The target is acyl-CoA thioesterase from Balneolaceae.

Target sequence: MYRPEYDPDIFFHWKTLSVRFRDLDPLNHVNNSVFNTYFEEARIDFIHHVPEMKASMNEGKSFILAHLEMDYVSPVYSGERVIVGSSMKELGNSSVKGIQALYTESTKKLNAVCETTGVWFDLQRNRPARLPEISNPGQYLFKMNKNG

Starting binder sequence: GRLGSVRLDFTAKGNHLSFDVRYIGFDLSSDEFAELRRRTREVLQERLRDLFGRTVEVDVTLVPRR

Folding the sequences together gives this model.
């Protein structure tokens, strides 16, 4: 999975989260299930910054996470804050492919990466629905390094 | 890439809704995985109950490193 070095310009959305004491395993490492929680909180916050998606959620439709891949690269320790970058990789008719990375705020060290496929879903019919029309969708896209 | 990977897949076929979650290459004891599995199921079932109004199946598997 792609492992982006920290760069403040490569992600549209950034969320800062504190490592809570209850997030730790007995060896003072962040529990692996908690990395998924951090990525999820960032995704939810990102969606609130896409007005068309936020508005449409009240109409009986929602994103369903159809696929997720997450690679844990390095541990996070007590007393740290983490920053999560989030962008879209691809915007389809009924789906969004997302890319996220989580860094230790103080060192900018990469801790984990996540790629997702979210499907816009009609909850009453149990099947995909067409995404709402999104203004200026290019603003949400992940910006690869030009030399990459 | 030394800590492990997670894969999650959602399937909807008719009225059958399920998540399949695979934790790959994590170095976990039986007790640690049991707790991780319980927490994973709890979080997913709780969130999805509100969205679907019904129970969603959640299968959680630990795939050991070779």
């Amino acid at each position: 999975m792609y492992r982006p070095e920290y760069d403040p310009d490569i992600f549209f959305h950034w969320k800062t989260l504190s490592v809570r004491f209850r997030d730790l395993d007995p060896l003072n490492h962040v529990n692996n299930s908690v990395f998924n929680t951090y990525f999820e909180e960032a995704r939810i916050d990102f969606i609130h910054h896409v007005p068309e998606m936020k508005a449409s959620m009240n109409e009986g439709k929602s994103f369903i996470l159809a696929h997720l891949e997450m690679d844990y690269v390095s541990p996070v320790y007590s007393g740290e804050r983490v920053i999560v970058g989030s962008s879209m990789k691809e915007l389809g008719n009924s789906s969004v492919k997302g890319i996220q990375a989580l860094y230790t705020e103080s060192t900018k060290k990469l801790n984990a990466v996540c790629e997702t496929t979210g499907v816009w879903f009609d909850l009453q019919r149990n099947r995909p629905a067409r995404l709402p029309e999104i203004s200026n969708p290019g603003q949400y896209l992940f910006k690869m390094n030009k030399n990459g | 890439g030394r800590l492990g990977s997670v894969r999650l897949d959602f399937t909807a076929k008719g009225n059958h809704l399920s998540f399949d979650v695979r934790y790959i290459g994590f170095d976990l004891s039986s007790d640690e995985f049991a707790e991780l599995r319980r927490r994973t199921r709890e979080v997913l079932q709780e969130r999805l109950r509100d969205l679907f109004g019904r129970t969603v199946e959640v299968d959680v598997t630990l795939v050991p490193r070779r």

All structures and binding changes described here are a computational model's predictions, not experimental observations.

## Design 1

What does F10I, in the binder's first strand, do to the starting design?

Prediction: Binding is about the same, so the starting design remains the incumbent, the best so far and the basis for the next design. Ile10 keeps the backbone hydrogen bond and packing with target Ala66, while trading target Ile64 for Leu65. Binder Leu51 loses contact with target Leu123.

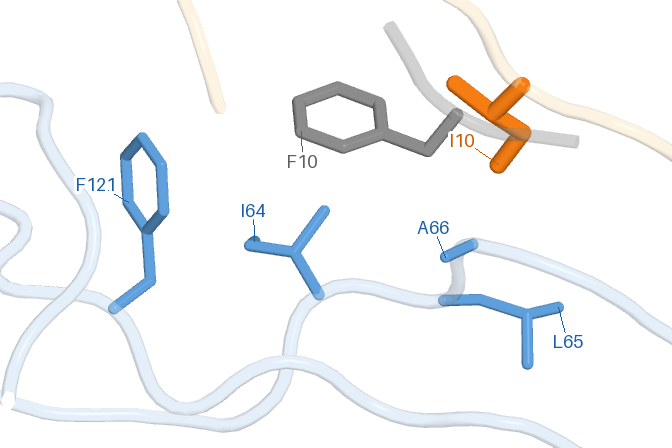
F10I beside target Ile64, Leu65, Ala66 and Phe121, with the old side chain gray, the new one orange and target residues blue. Only one of the repeated predictions is pictured each time, with dashes for its possible hydrogen bonds; the text counts only contacts that most of the models share.

## Design 2

How does L36Y, in the binder's first helix, fare?

Prediction: This is an equally good predicted binder, and the incumbent stays. Leu36 only grazes target Asn31 and Ser33. Tyrosine packs against target Asn31 and Asn32 and hydrogen-bonds to the latter, yet the added contacts bring no clear gain.

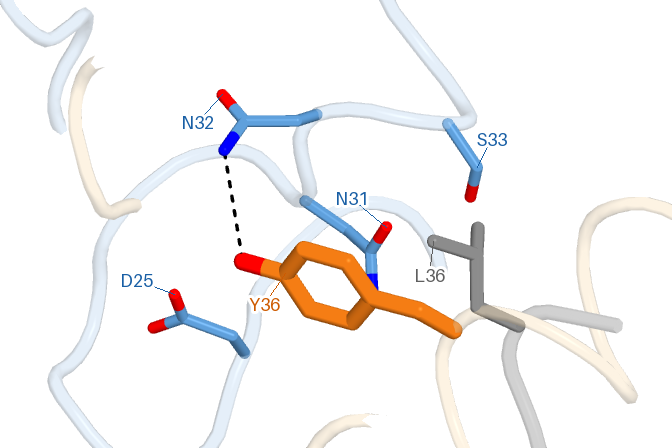
L36Y near target Asn31, Asn32 and Ser33.

## Design 3

What follows when F26V shrinks a binder loop residue?

Prediction: Modelled binding hardly changes, and Phe26 stays. Its ring rests on target Asn32 and Tyr72, whereas valine just reaches Asn32, suggesting that this packing is dispensable.

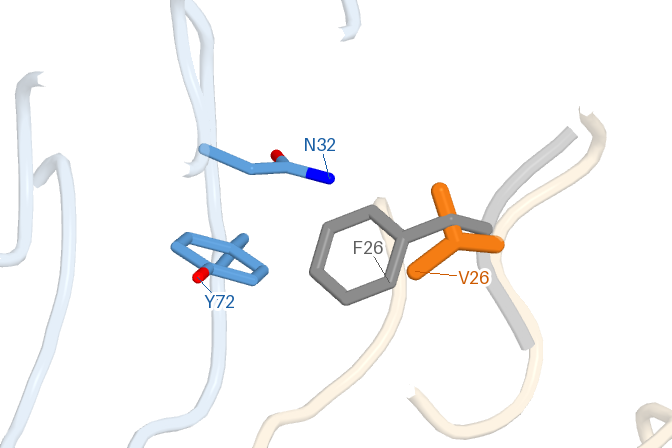
F26V with target Asn32 and Tyr72.

## Design 4

Does G25N, in the same loop, matter?

Prediction: The design is a comparable predicted binder and is not adopted. Neither glycine nor asparagine makes lasting contact with the target.

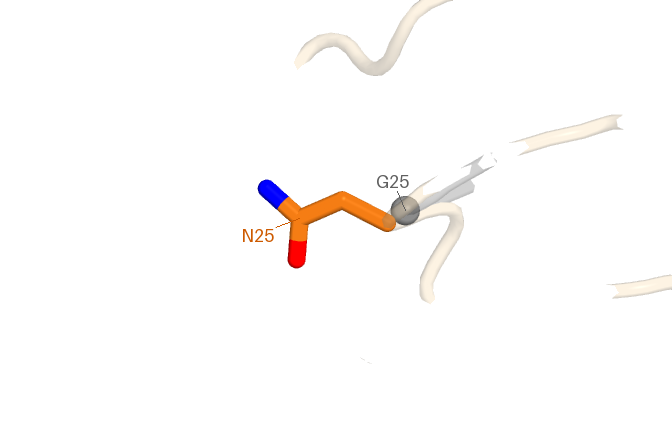
G25N, with no target residue close enough to draw.

## Design 5

What comes of R2K, which swaps positive side chains near the binder's N-terminus?

Prediction: It makes a better predicted binder, which becomes the incumbent. Arg2 only brushes target Tyr72 and Val73, while Lys2 lies against target Asp71. The shorter side chain may fit more easily beside this acidic residue.

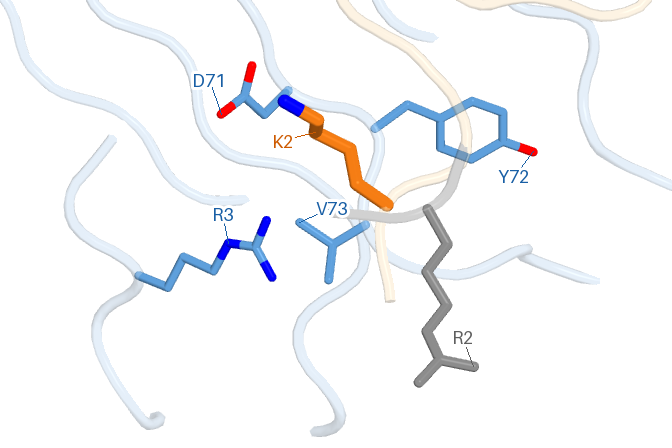
R2K among target Arg3, Asp71, Tyr72 and Val73.

## Design 6

What happens when F52Y adds a hydroxyl in the binder's first helix?

Prediction: The result is neither a better nor a poorer predicted binder, so Phe52 remains. Phenylalanine contacts target Ile64, Phe121 and Leu123. The more polar tyrosine keeps only Ile64 from this hydrophobic patch, at no evident cost.

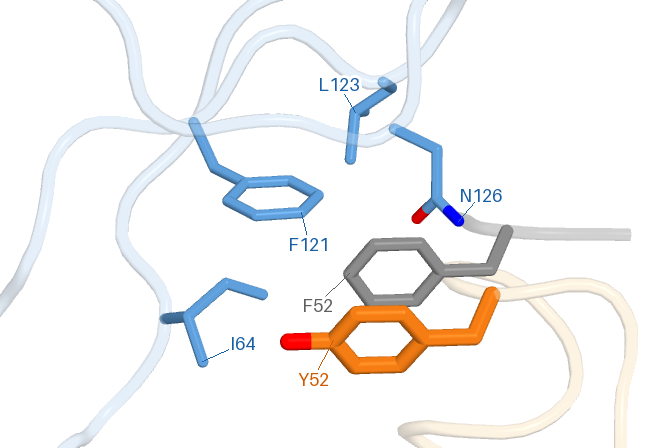
F52Y facing target Ile64, Phe121 and Leu123.

## Design 7

What is the effect of N15L, in a binder loop?

Prediction: This is a much poorer predicted binder and is dropped. Asn15 lightly touches target Asn126, and the mutant cannot be placed reliably on the target. So faint a contact does not explain the loss; perhaps the loop needs asparagine to hold its shape.

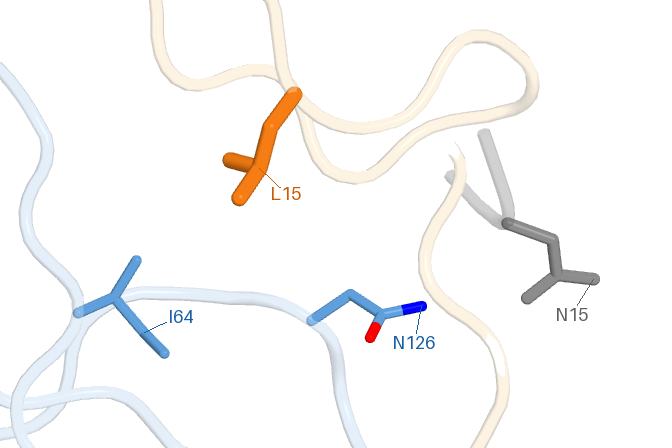
N15L laid onto the incumbent's pose, near target Ile64 and Asn126.

## Design 8

How does S5H, in the binder's first strand, compare?

Prediction: It ties with the incumbent as a predicted binder, and Ser5 stays. Serine hydrogen-bonds to target Asp71. Histidine keeps that bond and adds others to target Glu69 and the Met70 backbone. Among other shifts, binder Arg7 loses its salt bridge to target Asp71, so gains and losses may cancel.

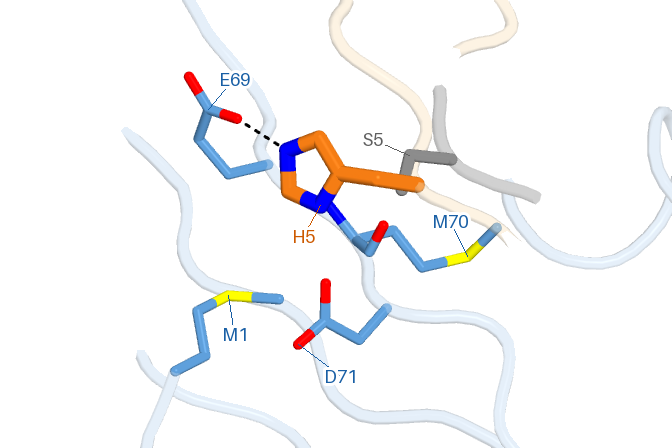
S5H alongside target Glu69, Met70 and Asp71.

## Design 9

What do R7T and L8M in the first strand do together with L44H in the first helix?

Prediction: They give a better predicted binder, and all three carry forward. Thr7 gives up arginine's salt bridges to target Glu69 and Asp71. Met8 packs against target Asn36 and Leu68 instead of Leu65, keeping the backbone bond to Leu68. His44 grazes target Asn36, where leucine had no steady contact.

Elsewhere, binder Leu36 meets target Asn32 and binder Arg39 bonds to the backbone of target Arg22, while binder Lys2 stops packing against target Asp71. The new contacts may outweigh the lost ones, but no single mutation can take the credit.

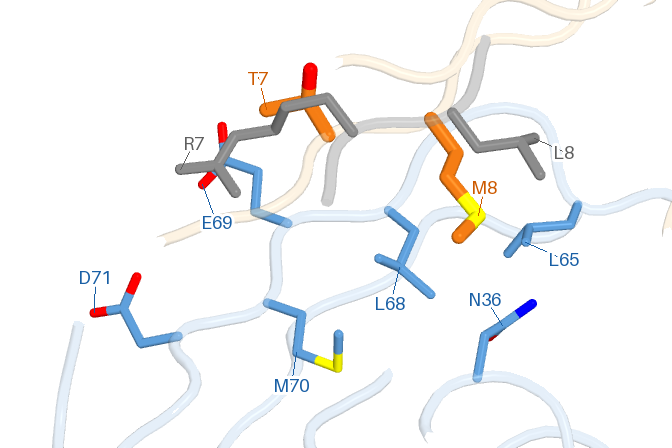
L8M and R7T with target Asn36, Leu65, Leu68, Glu69 and Asp71.

## Design 10

How does F10I fare on this incumbent?

Prediction: This time it yields a poorer predicted binder, so Phe10 is kept. Isoleucine again trades target Ile64 for Leu65. Now, though, binder Met8 loses target Asn36, and binder Leu36 loses target Asn32 and Ser33. Despite gains elsewhere, this suggests that the newer packing depends on the ring more than the original did.

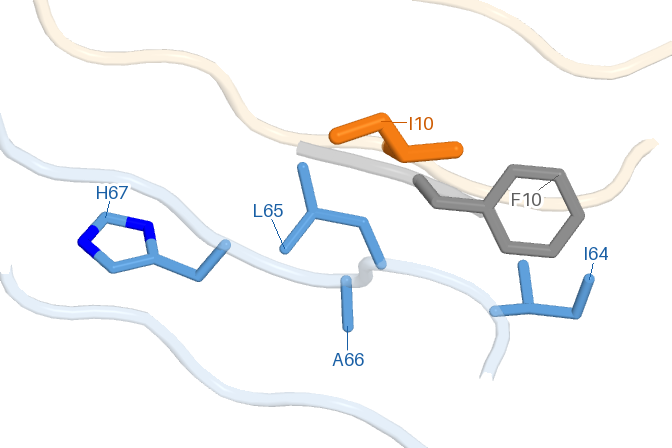
F10I beside target Ile64, Leu65, Ala66 and His67.

## Design 11

What does K2W do at the binder's N-terminal loop?

Prediction: The design is a poorer predicted binder and is set aside. Lys2 only skims target Tyr72 in the incumbent, and tryptophan finds no stable partner. The cost may lie farther away, as binder Leu36 loses its packing and binder Arg39 its bond to target Arg22.

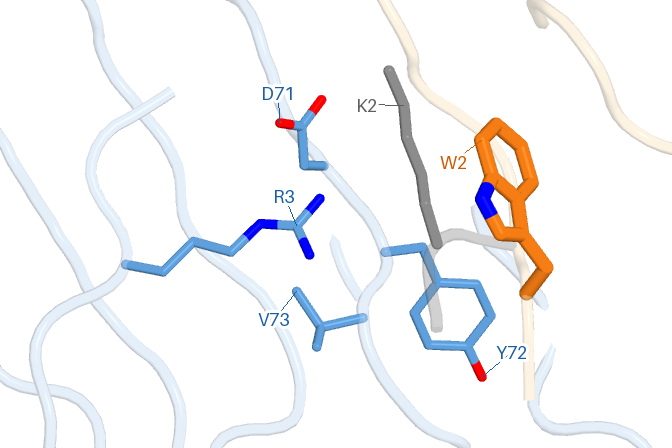
K2W near target Arg3, Asp71, Tyr72 and Val73.

## Design 12

Does L51V, in the binder's first helix, change anything?

Prediction: Expected binding is much the same, and Leu51 stays. Leucine sits loosely by target Ser62, Ile64 and Leu123, and valine still brushes the last two, so there seems little to lose.

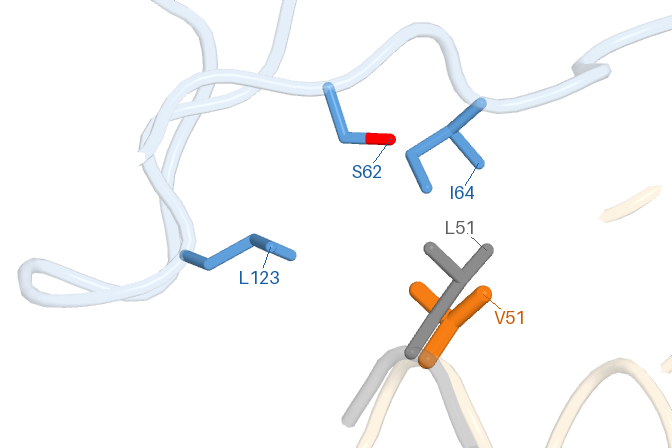
L51V by target Ser62, Ile64 and Leu123.

## Design 13

What happens when K2E reverses the charge at binder position 2?

Prediction: It makes a similar predicted binder, and Lys2 remains. In place of lysine's light touch on target Tyr72, glutamate forms a salt bridge with target Arg3 but sits near the like-charged target Asp71. These effects may offset each other. Binder Leu36 loses its packing here too, so that loss alone is unlikely to explain K2W.

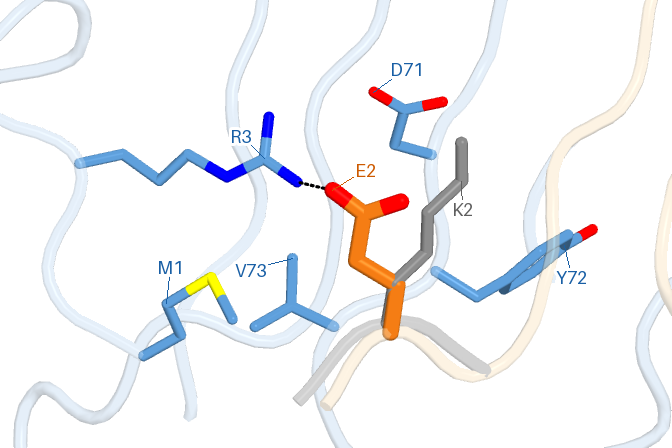
K2E with target Arg3, Asp71 and Tyr72.

## Design 14

What results from combining the loop mutations G1H and R54H with V6K in the first strand?

Prediction: A far poorer predicted binder results, and none of the three is kept. In the incumbent, Gly1 and Arg54 scarcely reach the target, while Val6 packs against target Met70 and pairs with its backbone. The mutant has no dependable bound structure. A charge at position 6 could disrupt the strand pairing, but its effect is not isolated.

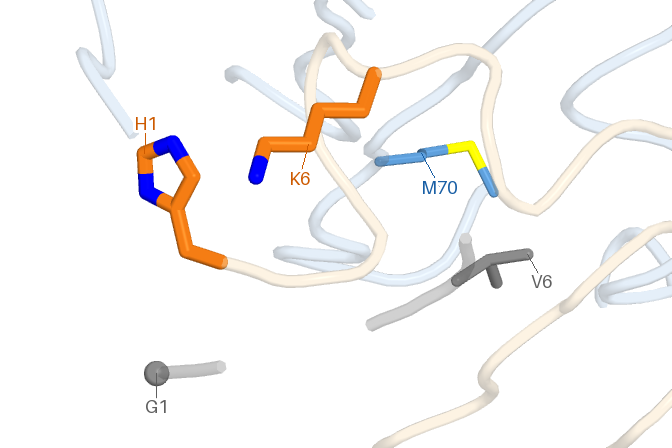
V6K and G1H laid onto the incumbent's pose, with target Met70.

## Design 15

How does removing a first-strand charge with D9N play out?

Prediction: The two designs are equivalent predicted binders, so Asp9 stays. Both aspartate and asparagine hydrogen-bond to target His67, which suggests that the charge is unnecessary.

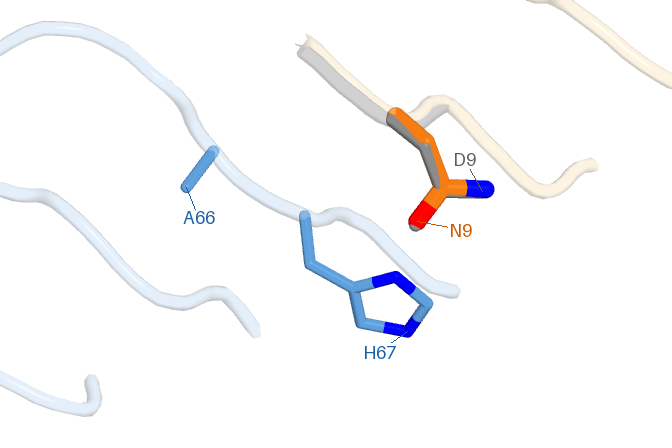
D9N next to target Ala66 and His67.

## Design 16

What does F52L do in the binder's first helix?

Prediction: The mutant is a better predicted binder and takes over as incumbent. Leucine packs against target Ile64 and Phe121, just as phenylalanine does. Binder Leu51 now also settles on target Ile64, and binder Lys2 on target Asp71. A smaller side chain than phenylalanine or tyrosine may let the helix seat more snugly.

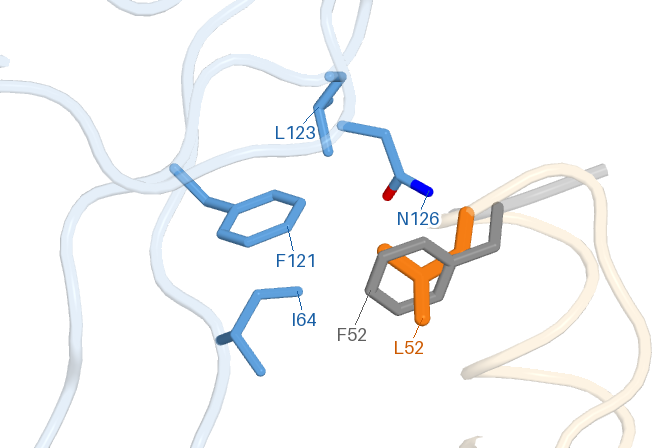
F52L facing target Ile64, Phe121 and Leu123.

## Design 17

What is the effect of A12Q, farther along the first strand?

Prediction: Computed binding is essentially unchanged, and Ala12 is retained. Alanine has no steady partner, while glutamine just reaches target Asn126, to which binder Arg54 gains a hydrogen bond. These polar contacts appear to add little.

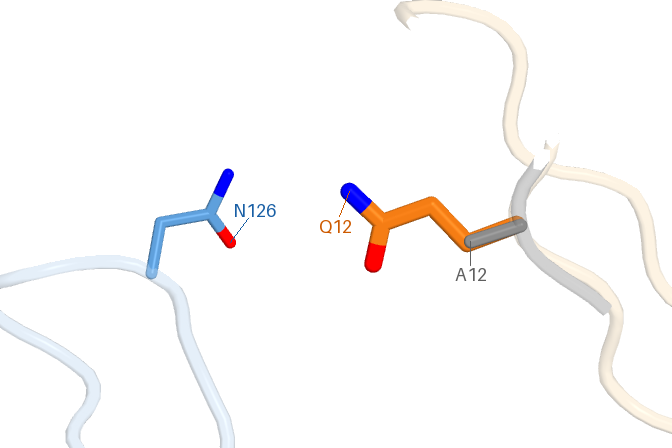
A12Q near target Asn126.

## Design 18

How does S18T in the second strand fare with E42A and L51K in the first helix?

Prediction: The combination is about as good a predicted binder as the incumbent, which stays. Binder positions 18 and 42 make no lasting target contact before or after. Lys51 keeps target Ile64 but exchanges packing on target Leu123 for a hydrogen bond to the Phe63 backbone. Its long hydrocarbon stem may partly stand in for leucine. Binder Lys2 loses a salt bridge to target Asp71.

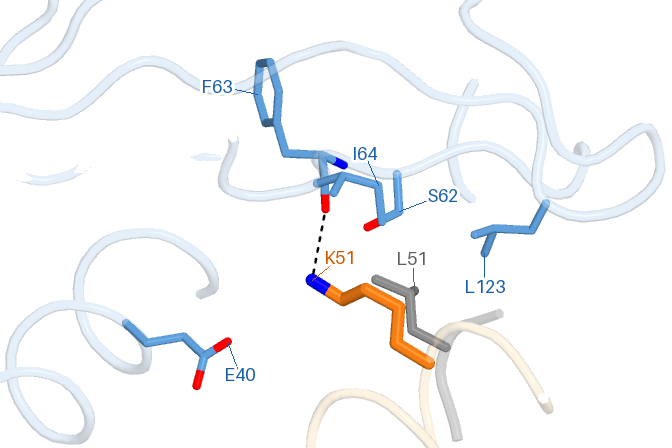
L51K with target Phe63, Ile64 and Leu123.

## The final design

The best overall is Design 16, a much better predicted binder than the start. It carries R2K, R7T, L8M, L44H and F52L.

Final sequence: GKLGSVTMDFTAKGNHLSFDVRYIGFDLSSDEFAELRRRTREVHQERLRDLLGRTVEVDVTLVPRR

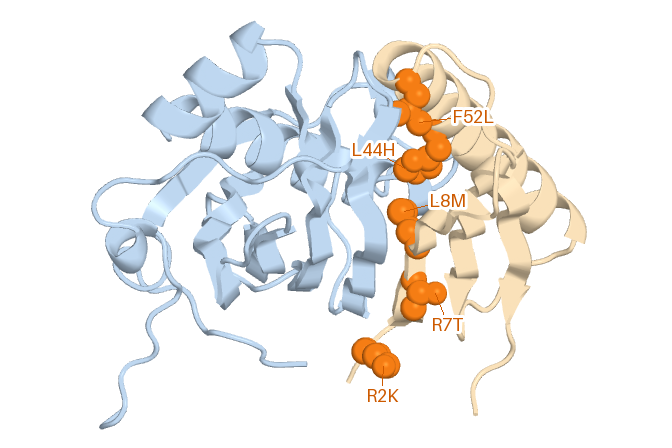
The final complex, with the target pale blue, the binder pale orange and side chains that differ from the start as orange spheres.

## What this target wants

The predictions favor a binder strand that pairs with the target's backbone: binder Leu3 and Gly4 with target Tyr72, Val6 with Met70, Met8 with Leu68, and Phe10 with Ala66. The favored strand has hydrophobic side chains at positions 3, 6, 8 and 10, with phenylalanine safer than isoleucine at 10. Polar residues at 5 and 9 hydrogen-bond to target Asp71 and His67. Binder Thr7, Met8 and His44 are supported only as a set.

The binder's helix supplies a second surface. Leu51 and Leu52 cover the target's hydrophobic Ile64, Phe121 and Leu123, with leucine preferred over an aromatic ring at 52 and more latitude at 51. Binder Leu36 and Arg39 meet the target around Asn31 to Ser33, and binder Arg47 forms a salt bridge with target Glu40, though neither arginine is varied. At binder position 2, lysine is favored over arginine, and glutamate is tolerated.

The predictions argue against tryptophan at 2, leucine at 15, and G1H, V6K and R54H together. They also give little reward for extra hydrogen bonds alone, and show that a mutation tolerated in one design can be costly in another.